Shaping a nanobody interface against a conserved Lactobacillaceae protein

The starting design is a 121-residue nanobody set against the helices and N-terminal strand of its target, a conserved cytosolic protein from Lactobacillaceae. All structures here are predictions, and each effect comes from comparing modelled interfaces, not from measurement. Numbering is sequential along each chain.

Target: MNNYSYPIFPDWSKEELMDMMALYNAVESAYEDANGVNAEKVVKLYNRFREINPAKMEQKQIDRDFQNISDYSIYKTFQAATKAKTKNIRM

Starting nanobody: QVQLQESGGGLVQPGGSLRLSCAASGRIDNEDVMSWFRQAPGKEREFVATALGFARFLFYADSVQGRFTVSRDNAKNTVYLQMNSLKPEDTAVYYCAIIEYTGNGERYTYWGQGTQVTVSS

Backbone model:
Amino acid sequence: MNNYSYPIFPDWSKEELMDMMALYNAVESAYEDANGVNAEKVVKLYNRFREINPAKMEQKQIDRDFQNISDYSIYKTFQAATKAKTKNIRM
Amino acid sequence: QVQLQESGGGLVQPGGSLRLSCAASGRIDNEDVMSWFRQAPGKEREFVATALGFARFLFYADSVQGRFTVSRDNAKNTVYLQMNSLKPEDTAVYYCAIIEYTGNGERYTYWGQGTQVTVSS
Repeated sequence: MNNYSYPIFPDWSKEELMDMMALYNAVESAYEDANGVNAEKVVKLYNRFREINPAKMEQKQIDRDFQNISDYSIYKTFQAATKAKTKNIRM
Repeated sequence: QVQLQESGGGLVQPGGSLRLSCAASGRIDNEDVMSWFRQAPGKEREFVATALGFARFLFYADSVQGRFTVSRDNAKNTVYLQMNSLKPEDTAVYYCAIIEYTGNGERYTYWGQGTQVTVSS
């Protein structure tokens, strides 16, 4: 069992949790899927992530914690998506 | 267009175990999130566990961490929930969900019918 377990944050509503899981899934796809992930989807999910977690310090902490567990960067995935020349990005 | 079928619920003594299954039919792709939620009488539906599309990352509610294990078999389009060390407070209808995000950022959630889990002496 080589899966990473990451506890969810108790302050998120059910809707916020679903949106956060979708962001994490998009980041996973950027790193794992040979076809990458839709760049516009990443940008929209990241913007939603900032709405859910409006403090910059909180945003940075979530990215840091996710990267420590997964080795994947939410922020770098977002940066790649904003600079994308193609529909999909890969990390 | 996606249909979900949960199975494996039932009545069990405290400390016991159950294994839930949720099979999906219709179009599923690896970018879809498969999750378990539960709803106890008089409460809102709450998150239990999720396996992301490549099953590399697993997420658990604090109340089930260490007791429940979520897994996903993408070849069968099936998600599982192994529930160990069951407690009366785990009594609920358990729902499978698929969470889809479109390229334009819209979220669609597909729910199963639910399977009852009852933990009682």

The nanobody's CDR2 pairs backbone to backbone with target Tyr4 and Tyr6 and lies against target Met21, Tyr24, Asn25 and Glu28. CDR3 and the framework cover target Met18, while CDR3 also reaches target Asp19, Lys44 and Leu45. Each round makes substitutions in the parent sequence, the best design so far.

The first round changes Ile28 to Val and Gly103 to Asp. Ile28 has no steady contact, and Gly103 only grazes target Asn38, Glu40 and Lys41. The calculation favors the pair, which is carried forward. Val28 stays out of contact, whereas Asp103 packs against and hydrogen-bonds to target Asn38, making it the likelier contributor.

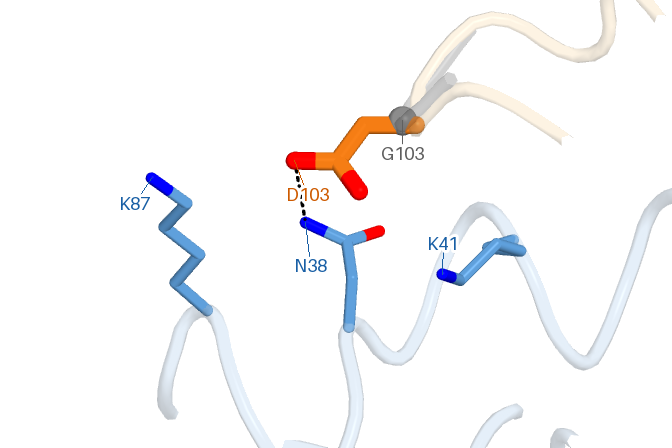
Gly103 to Asp near target Asn38 and Lys41, with the old side chain gray, the new one orange and target residues blue. Each close-up shows one of several predicted models, with close polar atoms joined by dashes; the text goes by what most predictions agree on, which may be fewer bonds.

Round two changes Val33 to Leu, Phe57 to Leu, Asn104 to Ser and Thr109 to Ile. Val33 touches target Met21 and Asn25; Phe57 target Tyr4, Glu28, Ser70 and Tyr72; Asn104 target Lys44; and Thr109 target Met18. The set is predicted to boost binding and joins the parent sequence. Leu33 and Ile109 keep the same partners, Leu57 additionally reaches target Phe66, and Ser104 loses a backbone hydrogen bond. Better hydrophobic fit may explain the gain, though no substitution is isolated.

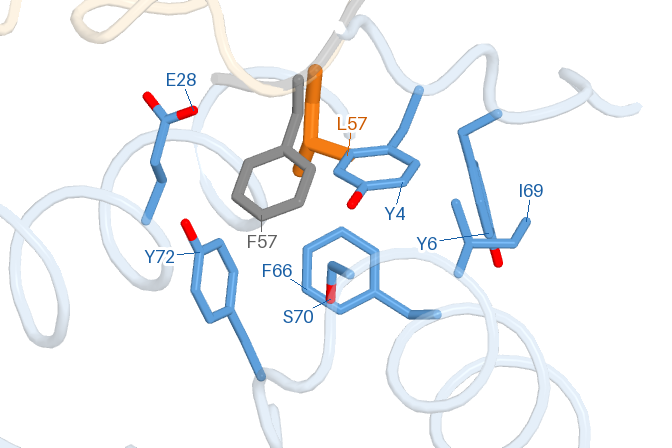
Phe57 to Leu among target Tyr4, Glu28, Phe66 and Tyr72.

Next come Ser104 to Asp and Arg107 to His. Ser104 brushes target Glu40 and Lys44, while Arg107 packs against target Glu15 and Met18 and forms a salt bridge with Asp19. These substitutions are expected to hurt and are dropped. His107 scarcely reaches those partners, and Asp104 brings negative charge close to target Glu40, so both may worsen the electrostatics.

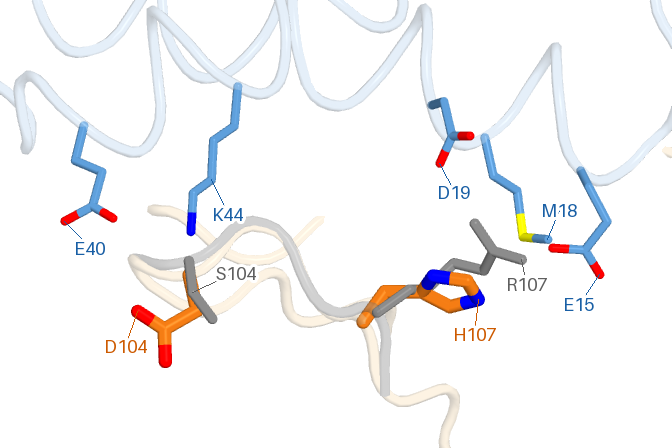
Arg107 to His and Ser104 to Asp, with target Glu15, Asp19, Glu40 and Lys44.

Round four combines Leu52 to Asp, Gly53 to Arg, Tyr101 to Ala and Asp103 to Asn. Leu52 and Gly53 meet target Asn25 and Glu28, and Asp103 holds target Asn38. Tyr101 hydrogen-bonds to target Met18, Asp19 and Lys41 and packs against Ala22 and Leu45. The calculation strongly disfavors the combination. Arg53 gains a salt bridge with target Asp33, but Asp52 sits near the like-charged target Glu28, Ala101 gives up most of the tyrosine's contacts, and Asn103 loses the hydrogen bond to target Asn38. These costs probably outweigh the new bridge.

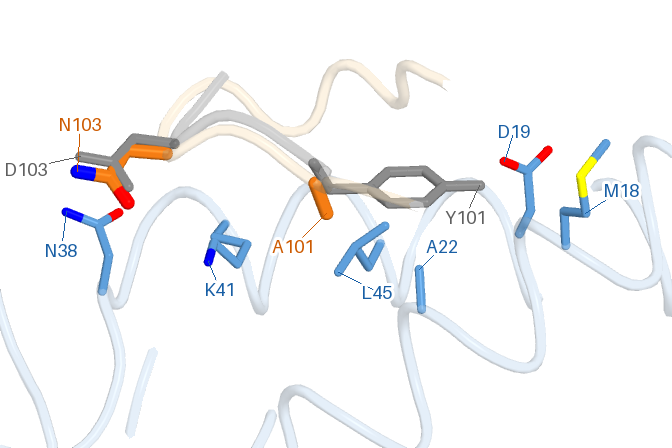
Tyr101 to Ala and Asp103 to Asn, with target Asp19, Ala22, Asn38 and Leu45.

Round five changes Leu33 to Phe and Phe59 to Tyr. Leu33 rests on target Met21 and Asn25, and Phe59 among target Tyr6, Ile8, Met21 and Tyr24. Affinity is expected to be greatly reduced. Phe33 trades target Asn25 for Ala22, and Tyr59 loses both target tyrosines, suggesting little room here for extra bulk or a hydroxyl.

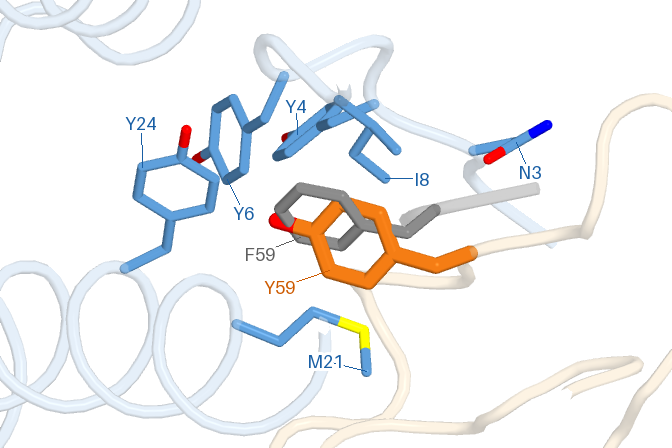
Phe59 to Tyr beside target Tyr6, Ile8, Met21 and Tyr24.

Phe59 to Tyr returns in round six with Gly53 to Val, Tyr101 to Trp and Arg107 to Gly. In the parent sequence, Gly53 bonds through its backbone to target Asn25 and Glu28, while Tyr101 and Arg107 both engage target Met18 and Asp19. The set is predicted to diminish binding sharply. No reliable bound arrangement emerges, so contacts cannot apportion the loss.

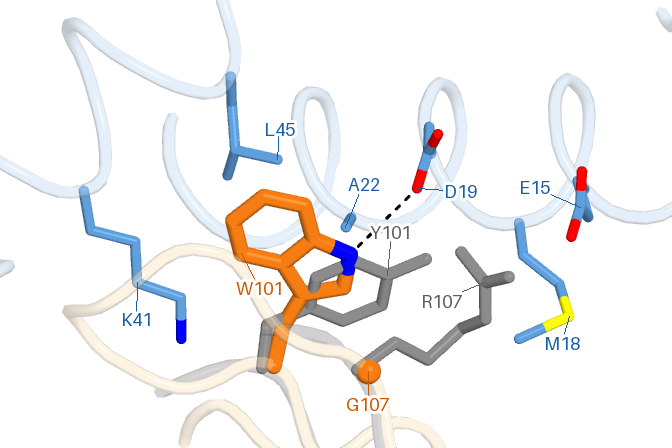
Tyr101 to Trp and Arg107 to Gly near target Glu15, Met18 and Asp19.

Round seven introduces Thr50 to Val, Ala55 to Val, Leu57 to Ile and Ser104 to Thr. Thr50 touches target Met21, Ala55 bonds to target Asn3, Leu57 nestles among target Tyr4, Phe66, Ser70 and Tyr72, and Ser104 is peripheral. Together they are expected to hurt badly. Val50 and Thr104 change little, but Val55 loses its bond, Ile57 packs only against target Tyr6, and backbone pairing with target Tyr4 and Tyr6 is disrupted. Side chains branched close to the backbone may distort this stretch of CDR2.

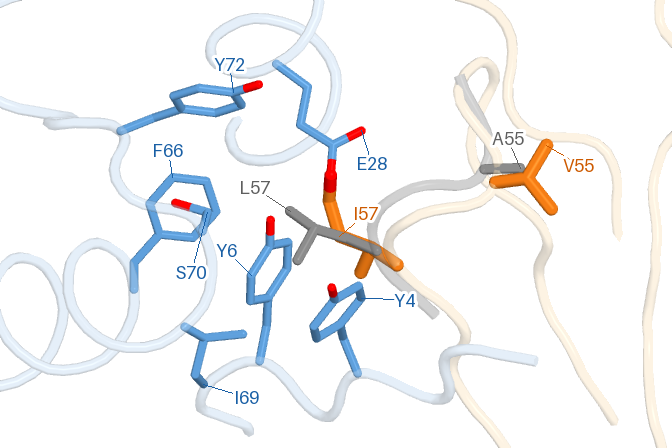
Leu57 to Ile and Ala55 to Val, with target Tyr4, Tyr6, Phe66 and Tyr72.

Round eight pairs Leu58 to Phe with Ser104 to Thr. Leu58 packs against target Asn3 and pairs with the backbone of Tyr4 and Tyr6, while Ser104 skims target Glu40 and Lys44. Predicted binding is essentially unchanged, and the parent sequence stays. Thr104 remains marginal and Phe58 has no steady contact, so the contacts do not explain this tolerance.

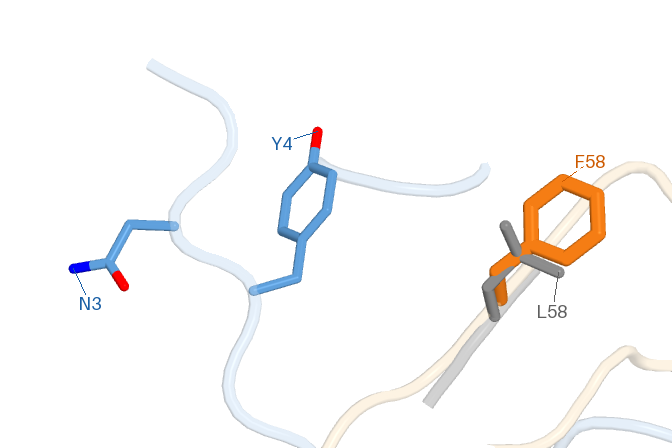
Leu58 to Phe beside target Asn3 and Tyr4.

Round nine changes Leu58 to Ile, Tyr101 to Trp, Ser104 to Tyr and Arg107 to Ile, involving the strand pairing, the edge near target Lys44 and both partners of target Asp19. This variant is heavily disfavored by the calculation. Trp101 still packs, but its hydrogen bonds to target Met18 and Asp19 are gone, Ile107 cannot form a salt bridge, and Ile58 and Tyr104 hardly touch the target. Hydrophobic bulk seems a poor replacement for these polar contacts.

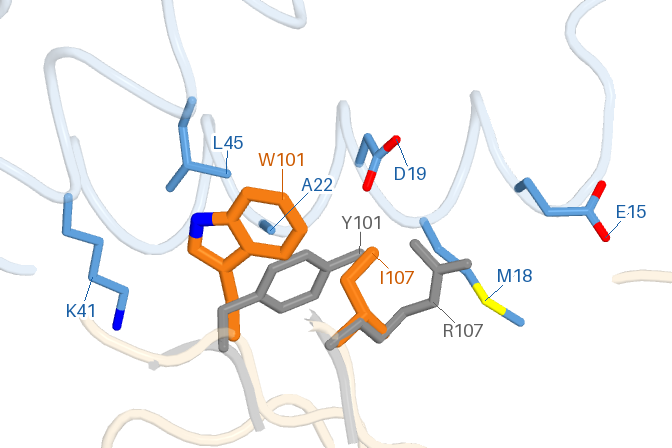
Tyr101 to Trp and Arg107 to Ile around target Met18, Asp19 and Ala22.

In round ten, Phe59 to Leu accompanies Ile99 to Val, Asp103 to Asn and Ile109 to Arg. Phe59 occupies its hydrophobic patch, both isoleucines touch target Met18, and Asp103 bonds to target Asn38 and Lys41. The substitutions are expected to reduce affinity substantially. Val99 and Arg109 still touch target Met18, and Arg109 adds a salt bridge with Glu15. However, Leu59 loses target Ile8 and Tyr24, and Asn103 loses both hydrogen bonds, which plausibly costs more.

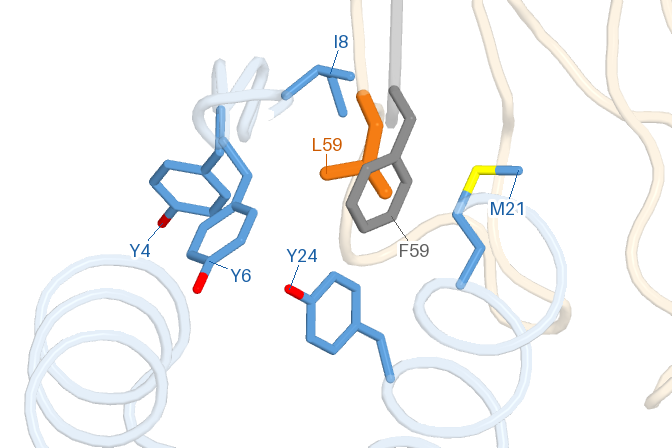
Phe59 to Leu among target Tyr6, Ile8, Met21 and Tyr24.

Round eleven changes only Gly105, which has no steady contact, to Ala. This is expected to enhance affinity and enters the parent sequence. Ala105 packs against target Lys44 and Leu45, so its methyl group probably fills a small gap and may also stiffen the loop.

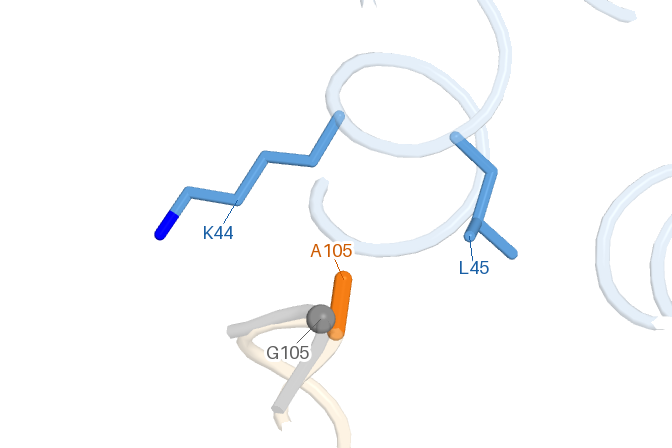
Gly105 to Ala next to target Lys44 and Leu45.

Round twelve brings Gly53 to Leu, Phe54 to Leu, Phe59 to Tyr and Ser104 to Asn. Gly53 bonds to target Asn25, Phe54 covers target Glu28, Glu32 and Asp33, and Phe59 and Ser104 sit as before. The calculation disfavors the set. Asn104 gains a hydrogen bond to target Lys44, but both new leucines largely lose contact and Tyr59 again leaves target Tyr6 and Tyr24, pointing to a looser CDR2.

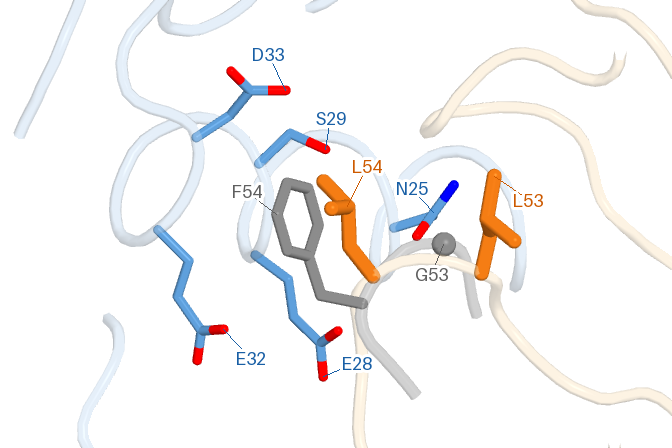
Phe54 to Leu and Gly53 to Leu, with target Asn25, Glu28, Glu32 and Asp33.

Round thirteen changes Leu52 to Gly and Thr102 to Ser. Leu52 packs against target Tyr24, Asn25 and Glu28, while Thr102 grazes target Lys41. Little effect on binding is predicted, and the pair is not retained. Both new residues make scant contact, but Leu57 now packs against target Tyr24 and Glu28, perhaps compensating for the missing side chain.

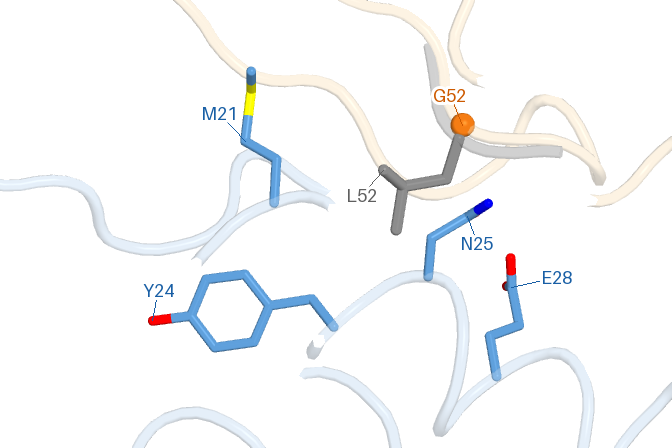
Leu52 to Gly near target Tyr24, Asn25 and Glu28.

Round fourteen changes Gly53 to Ala, Ala55 to Ser, Arg56 to Val and Tyr101 to Glu. Gly53 and Ala55 bond to target Asn25 and Asn3, respectively, and Tyr101 to target Asp19. Arg56 hydrogen-bonds to target Asn2, Tyr4, Glu28 and Tyr72 and forms a salt bridge with Glu32. The set is predicted to diminish binding. Ala53 keeps its bond, but Ser55 does not, Val56 loses the bridge and most hydrogen bonds, and Glu101 approaches target Asp19. Shifting charge toward negative probably suits this acidic surface poorly.

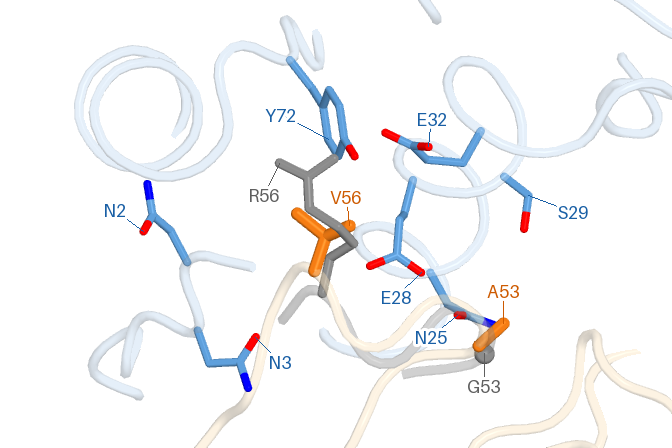
Arg56 to Val and Gly53 to Ala, with target Asn2, Asn25, Glu32 and Tyr72.

Round fifteen repeats Leu52 to Gly and Thr102 to Ser, adding Asp29 to Ser and Glu100 to Arg. Leu52 again starts against target Tyr24, Asn25 and Glu28, and Thr102 near target Lys41; the other two have no steady contact. The four are expected to help and are adopted. Since the repeated pair was neutral alone, the added pair appears to make the difference. Neither Ser29 nor Arg100 steadily touches the target, but a more positive nanobody may complement its acidic residues from a distance.

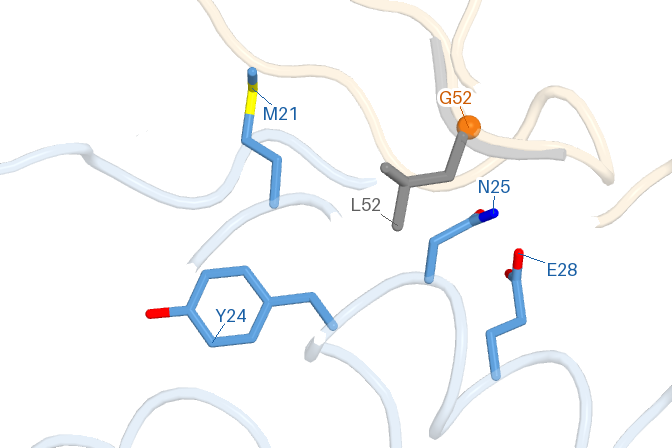
Leu52 to Gly beside target Met21, Tyr24, Asn25 and Glu28.

Round sixteen changes Ser104, still at the fringe of target Glu40 and Lys44, to Ala. The calculation shows no clear preference, and the serine stays. Ala104 is equally peripheral, suggesting that the hydroxyl contributes little.

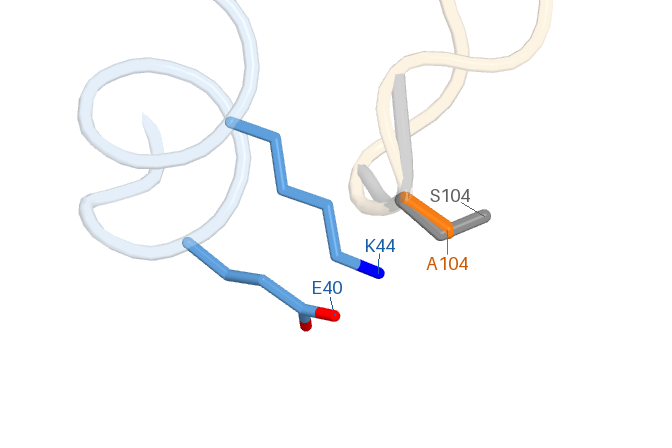
Ser104 to Ala near target Glu40 and Lys44.

The best design overall carries the substitutions of rounds one, two, eleven and fifteen. Its interface is confidently modelled, and it is predicted to bind far better than the starting design.

Final nanobody: QVQLQESGGGLVQPGGSLRLSCAASGRVSNEDLMSWFRQAPGKEREFVATAGGFARLLFYADSVQGRFTVSRDNAKNTVYLQMNSLKPEDTAVYYCAIIRYSDSAERYIYWGQGTQVTVSS

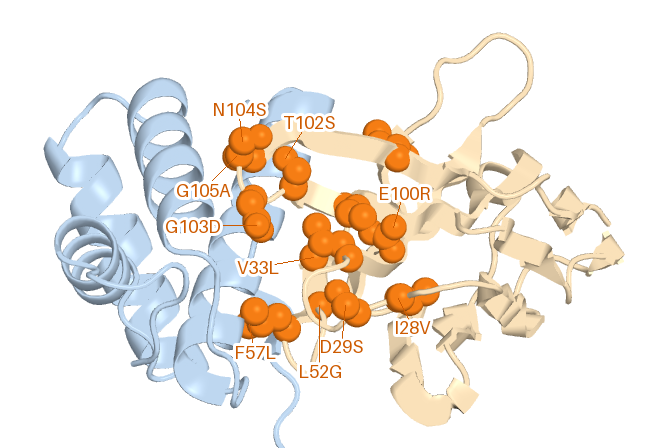
The final complex, with the target pale blue, the nanobody pale orange and side chains that differ from the start as orange spheres.

The predictions favor a binder that combines close hydrophobic packing with well-placed polar groups, although most positions were changed only in combination. In CDR2, they favor Phe59 against target Tyr6, Ile8, Met21 and Tyr24, Leu57 reaching target Phe66, Arg56 opposite target Glu32, and Gly53 and Phe54 along the helix. In CDR3, they favor Tyr101 and Arg107 at target Asp19, Asp103 at target Asn38, isoleucines over target Met18, and a small Ala105 against target Lys44 and Leu45. Binder position 104 tolerates small neutral residues, and position 52 can do without a side chain. The predictions argue against negative charge beside target Asp19, Glu28 or Glu40, bulk at binder position 53, beta-branching at positions 55 and 57, and replacing Phe59 or Tyr101, even with close chemical relatives.